The target is Rof, a transcriptional antiterminator from Pseudomonadota: MSETPYAPIPCAQHERLEFAALTGQWLEVKIDGQKQRLRPLDVYTREGAEWLRAETDGGEALTLRLDRLVLAEDA

The starting binder is a nanobody (VHH): EVQLVESGGGLVQPGGSLTLSCAASGSTSSIDGMAWYRQAPGKKRELVAGIFNGGKLYYMDSVKGRFTISRDNAKNSVYLQMNSLRAEDTAVYYCAAEPLAEYTATFYWGQGTLVTVSS

The site lies mostly on Rof's strands, spanning L41 to R46, W51 to E55 and G59 to R65, with the N-terminal loop at one edge. It presents both basic side chains (R46, R53) and acidic ones (E3, D42). In the starting design, the binder's CDR3 pairs backbone to backbone with target A61, T63 and R65, while CDR2 reaches target D42 and R53. Residues are numbered sequentially along each chain, not by an antibody scheme. All structures and outcomes here are computed predictions, untested by experiment.

Each variant is made from the best design so far, called the parent sequence, and compared with it. The first change is N53E in CDR2, where the asparagine only grazes target T45, R46 and R53. Predicted affinity decreases, and the change is dropped. The model cannot place this variant reliably, so the contacts do not explain why an acid near these arginines fails to help.

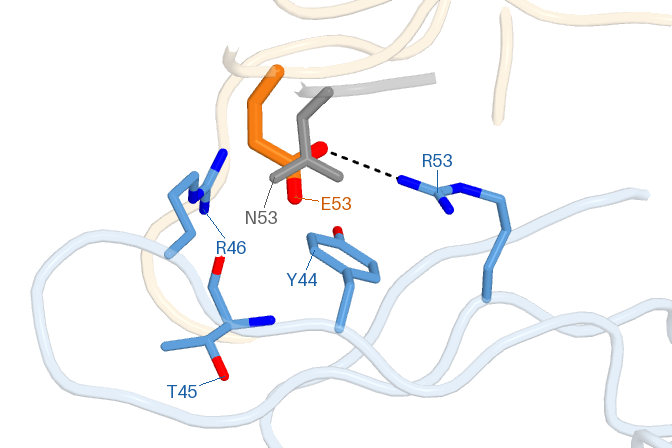
N53E beside target Y44, T45, R46 and R53, with the old side chain in gray, the new one in orange and target residues in blue. Here and below, any dashes link polar atoms that lie close in one sampled model; only those that persist from model to model count as bonds in the text.

E98H replaces a CDR3 glutamate that forms a salt bridge with target R53 and rests against both R53 and T63. By the model, the variant is far less likely to bind, so E98 stays. No dependable pose emerges. A mostly neutral histidine probably cannot replace the negative charge facing the arginine.

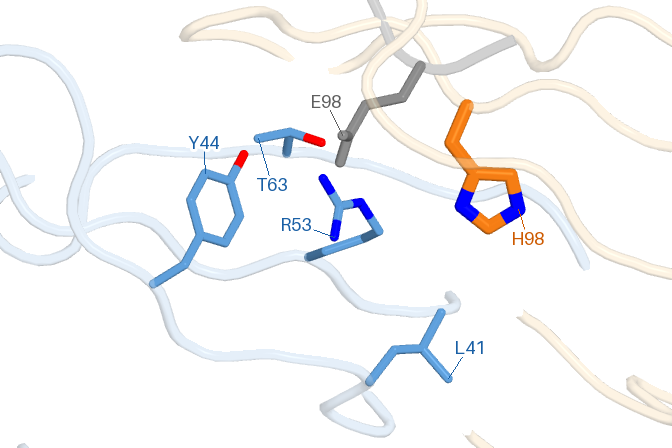
E98H with target L41, Y44, R53 and T63.

F52M and Y103W come together. In CDR2, F52 lies against target R53; in CDR3, Y103 hydrogen bonds to target T4, contacts T4, R65 and R68, and pairs with the R65 backbone. The variant is far inferior by the score and is set aside. Its placement is uncertain. Losing either the flat ring at 52 or the tyrosine hydroxyl at 103 could be costly, but the effects cannot be separated.

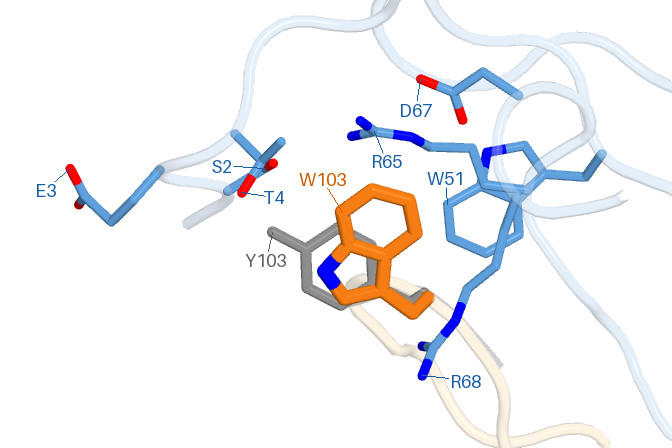
Y103W among target E3, T4, W51, R65 and R68.

A101Q lengthens a CDR3 alanine whose backbone hydrogen bonds to target R46. Predicted affinity decreases sharply, and the alanine is kept. The model finds no convincing complex. Glutamine has the same backbone groups, so the likelier problem is room for its side chain.

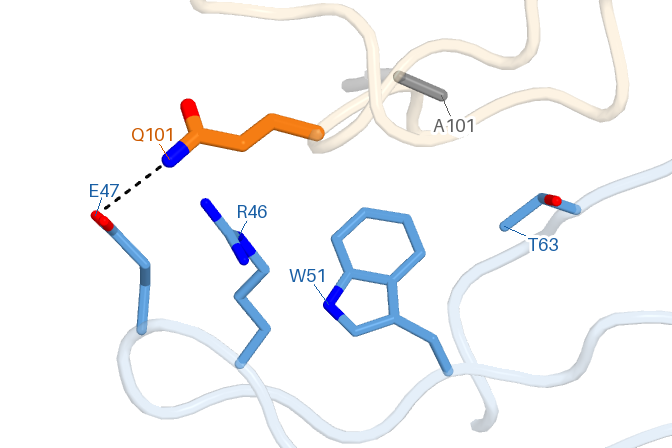
A101Q near target R46, E47, W51 and T63.

K56D reverses the charge of a CDR2 lysine that forms a salt bridge with target D42. By the score, this is inferior to the parent sequence, which stands. There is no reliable pose to inspect, but an aspartate facing D42 would be expected to turn attraction into repulsion.

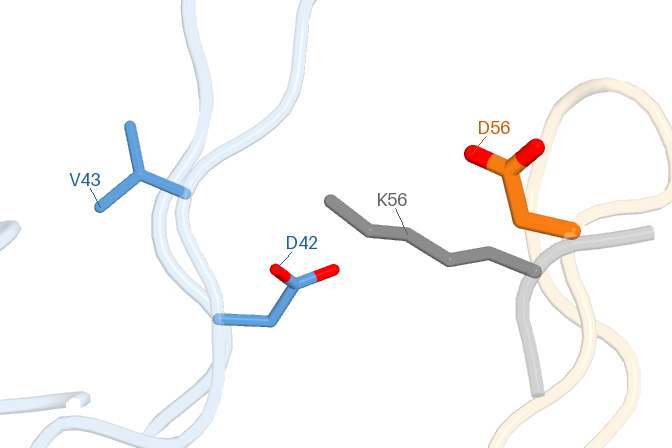
K56D beside target D42 and V43.

K56Y exchanges the same lysine, the partner of target D42, for a neutral aromatic residue. The model rates this variant much less likely to bind, and K56 remains. The binding mode is again unresolved. Both replacements remove a positive charge, which suggests that this parent sequence benefits from one near D42.

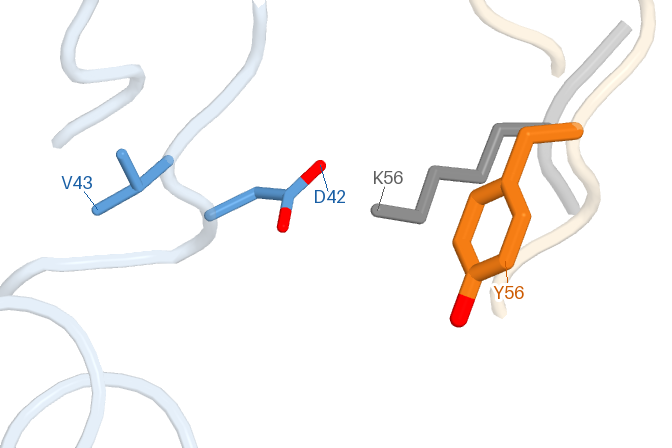
K56Y laid onto the earlier design's pose, with target D42 and V43.

F52Y adds a hydroxyl to the CDR2 ring that lies against target R53. Predicted affinity increases, and the variant becomes the parent sequence. Y52 keeps the packing and hydrogen bonds to R53. In the framework, binder K44 gains contacts with target G24 and R39, and the binder's R45 backbone bonds to R39. Meanwhile, binder K56 loses its salt bridge to D42, and binder W109 its hydrogen bond to target E60. The gain may reflect this wider rearrangement as much as the hydroxyl itself.

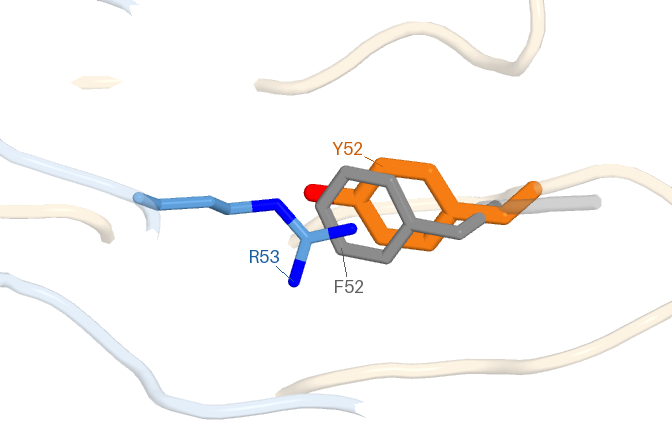
F52Y at target R53, with the old binder laid onto the new pose.

The next variant combines Y58K and E102H. Y58 in CDR2 rests on target D42, while E102 in CDR3 sits close to the like charge of target E3. The pair is superior by the score, and both changes are carried forward. K58 forms a salt bridge with D42, and H102 touches and hydrogen bonds to E3. Binder A101 also settles against target W51, while Y103 loses its packing on target T4. Both changes plausibly suit their acidic neighbors better, though neither can be credited alone.

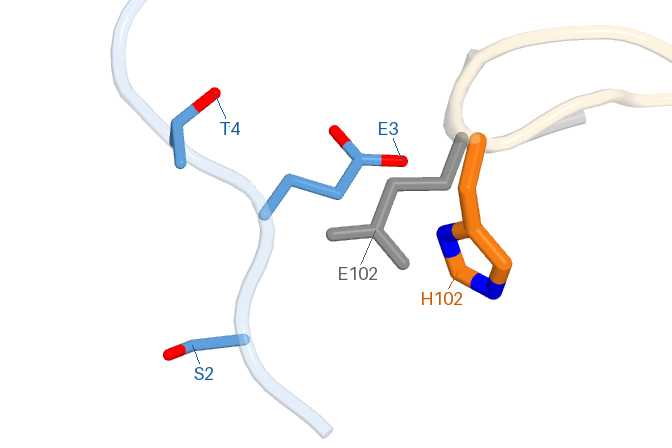
E102H beside target S2, E3 and T4.

D32Y and A101D both alter partners of target R46. D32 in CDR1 forms a salt bridge with it, and A101 bonds to it through the backbone while touching target W51. Predicted affinity decreases greatly, and neither change is kept. The model offers no trustworthy pose. The lost salt bridge, a charge crowded against W51, or both could be responsible.

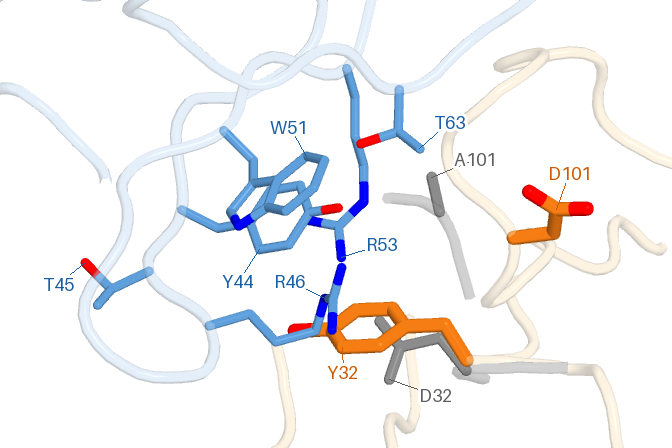
D32Y and A101D laid onto the earlier design's pose, with target Y44, R46, W51 and R53.

T104S and F107W fall in the CDR3 stretch that follows the target strand. T104 hydrogen bonds to the backbone of target T63 and touches L64. F107 lies across target R53, A61, L62 and T63, pairing with the A61 backbone. By the score the variant is far inferior, and the parent sequence stands. S104 still touches L64 but loses its hydrogen bond, while W107 keeps most of the phenylalanine's contacts and hydrogen bonds to T63. Binder E98 gains bonds to target Y44 and T63, but framework contacts with target R39 and D42 disappear. The larger ring may shift the binder, although these mixed gains and losses do not explain so large a drop.

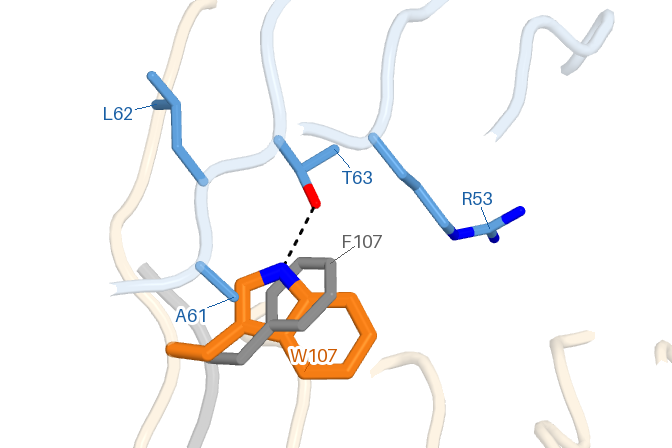
F107W against target R53, A61, L62 and T63.

F107A removes the ring that covers target R53 and A61 to T63. This variant is far less likely to bind, by the model, and F107 is retained. No clear pose is found. Alanine could still pair through its backbone, so the ring's packing is probably what is missed.

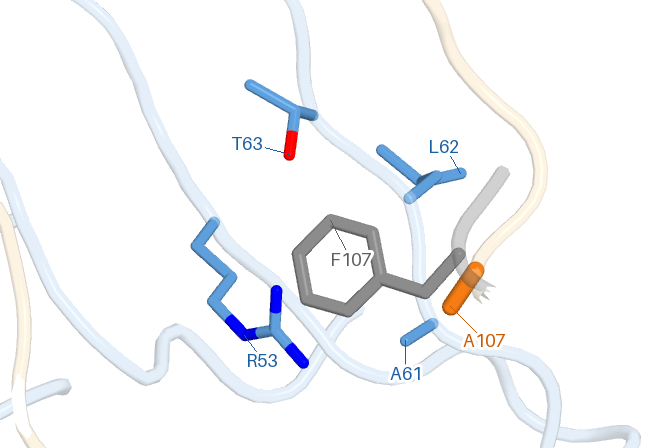
F107A with target R53, A61, L62 and T63.

D32S puts a small, neutral side chain in place of the CDR1 aspartate paired with target R46. A large decrease in predicted affinity follows, so D32 stays. The complex is too uncertain to read. Since serine adds no bulk, the loss points to a need for the negative charge, which D32Y also removes.

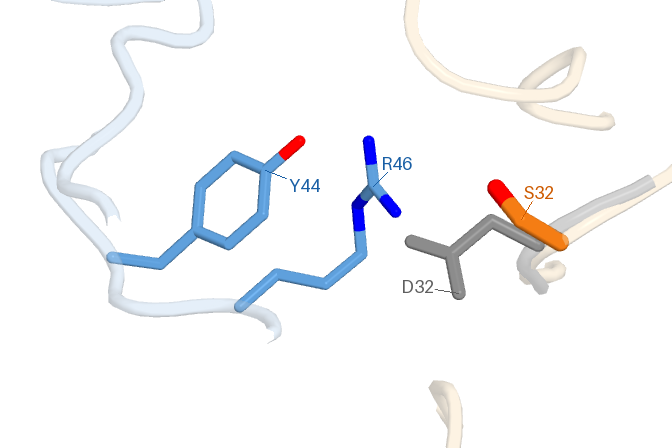
D32S laid onto the earlier design's pose, with target Y44 and R46.

Y52F takes the hydroxyl off the tyrosine that packs against and hydrogen bonds to target R53, restoring the starting residue. The model finds the variant more likely to bind, and it becomes the parent sequence. F52 keeps only the packing. Elsewhere, binder Y37 meets target E55, binder K44 forms a salt bridge with target D57, and binder K58 bonds to the backbone of target L41; framework contacts with target R39 and D42 are lost. The swap has now been favored in each direction, this time with K58 and H102 present, so the preference probably depends on the surrounding sequence and pose.

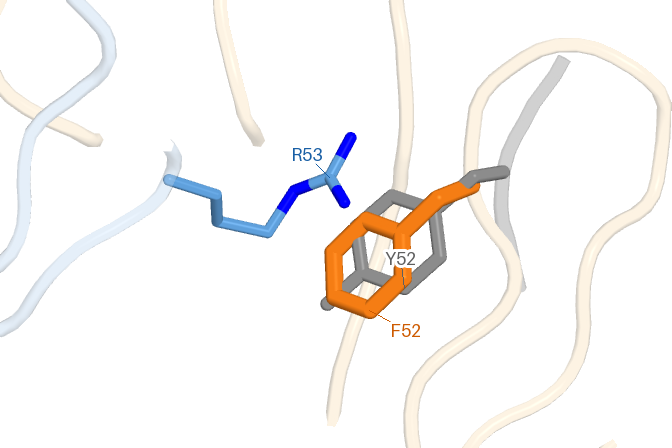
Y52F at target R53, with the old binder laid onto the new pose.

A101Y introduces a large ring where alanine touches target W51 and bonds through its backbone to R46. The result is far inferior by the score and is discarded. The model settles on no firm pose. Tyrosine might in principle stack on tryptophan, but there appears to be too little space.

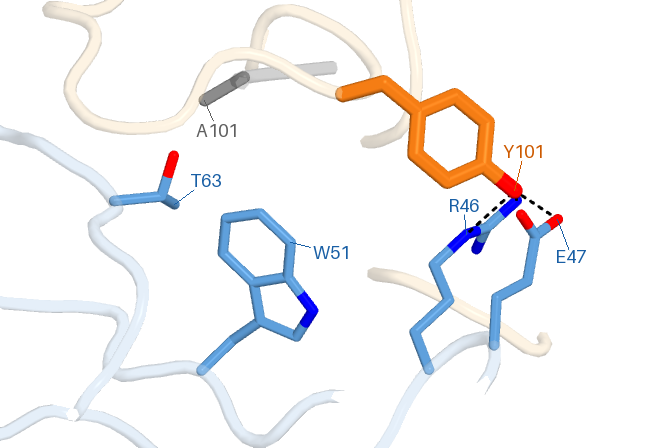
A101Y near target R46, E47, W51 and T63.

T104S, now alone, removes a methyl group from a threonine that in this parent sequence simply rests on target L64. Predicted affinity is essentially unchanged, and T104 is kept. S104 only brushes target T63 and L64, so the methyl seems to matter little. This implicates F107W in the earlier paired loss, although the parent sequence then had Y52.

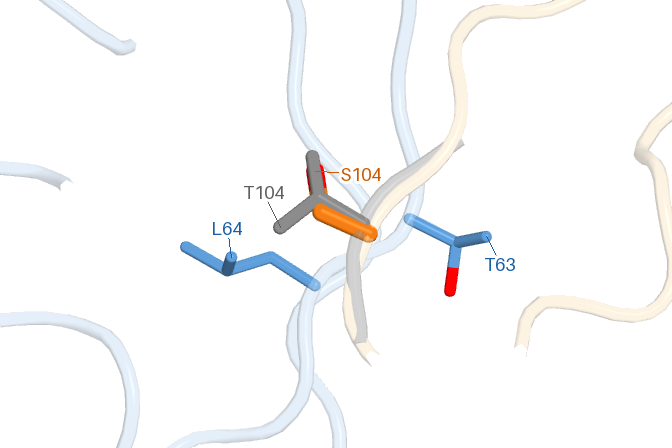
T104S beside target T63 and L64.

A101K places a long, positive side chain at the alanine that contacts target R46 and W51. By the model, binding becomes much less likely, and A101 stays. No credible pose results. Repulsion from R46 may contribute, but size is the simpler explanation, since glutamine, tyrosine and the variant containing aspartate also fare poorly.

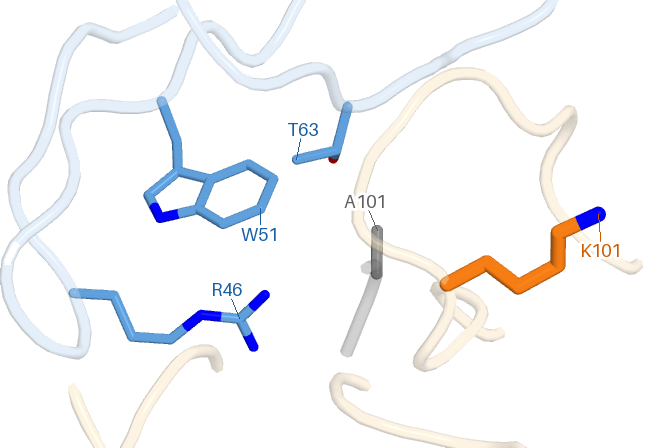
A101K near target R46, W51 and T63.

The best design overall is the Y52F variant, which differs from the start only by Y58K and E102H: EVQLVESGGGLVQPGGSLTLSCAASGSTSSIDGMAWYRQAPGKKRELVAGIFNGGKLKYMDSVKGRFTISRDNAKNSVYLQMNSLRAEDTAVYYCAAEPLAHYTATFYWGQGTLVTVSS

It is far superior to the start by the score, and its interface is predicted with moderate confidence.

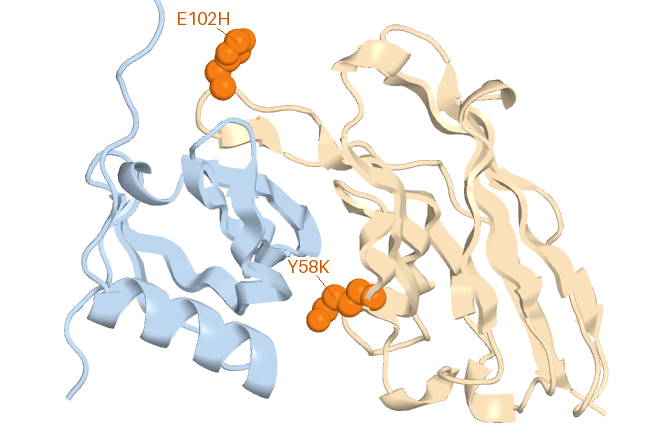
The whole final complex, with the target in pale blue, the binder in pale orange and the side chains that differ from the start as orange spheres.

Against Rof, the predictions favor a CDR3 whose backbone at 103, 105 and 107 pairs with target R65, T63 and A61. They also favor acidic partners for the target's arginines, with binder E98 facing R53 and D32 near R46, although the D32 salt bridge is not among the final contacts. Aromatic rings at binder 52 and 107 pack against R53. Phenylalanine is preferred at 107, while the choice between phenylalanine and tyrosine at 52 appears to depend on context. Position 101 does best as a small alanine against target W51, and 104 accepts threonine or serine.

Near the target's acids, the model prefers positive or hydrogen-bonding side chains: K56 at D42 and, tested only as a pair, K58 near L41 and D42 with H102 near E3. Framework Y37, K44, R45 and W109 extend the final interface over target E55, D57, G59 and E60, but are not varied here. The predictions argue against enlarging binder 101, removing the acids at 32 or 98, placing an acid at 53, replacing K56, and removing or probably enlarging the ring at 107.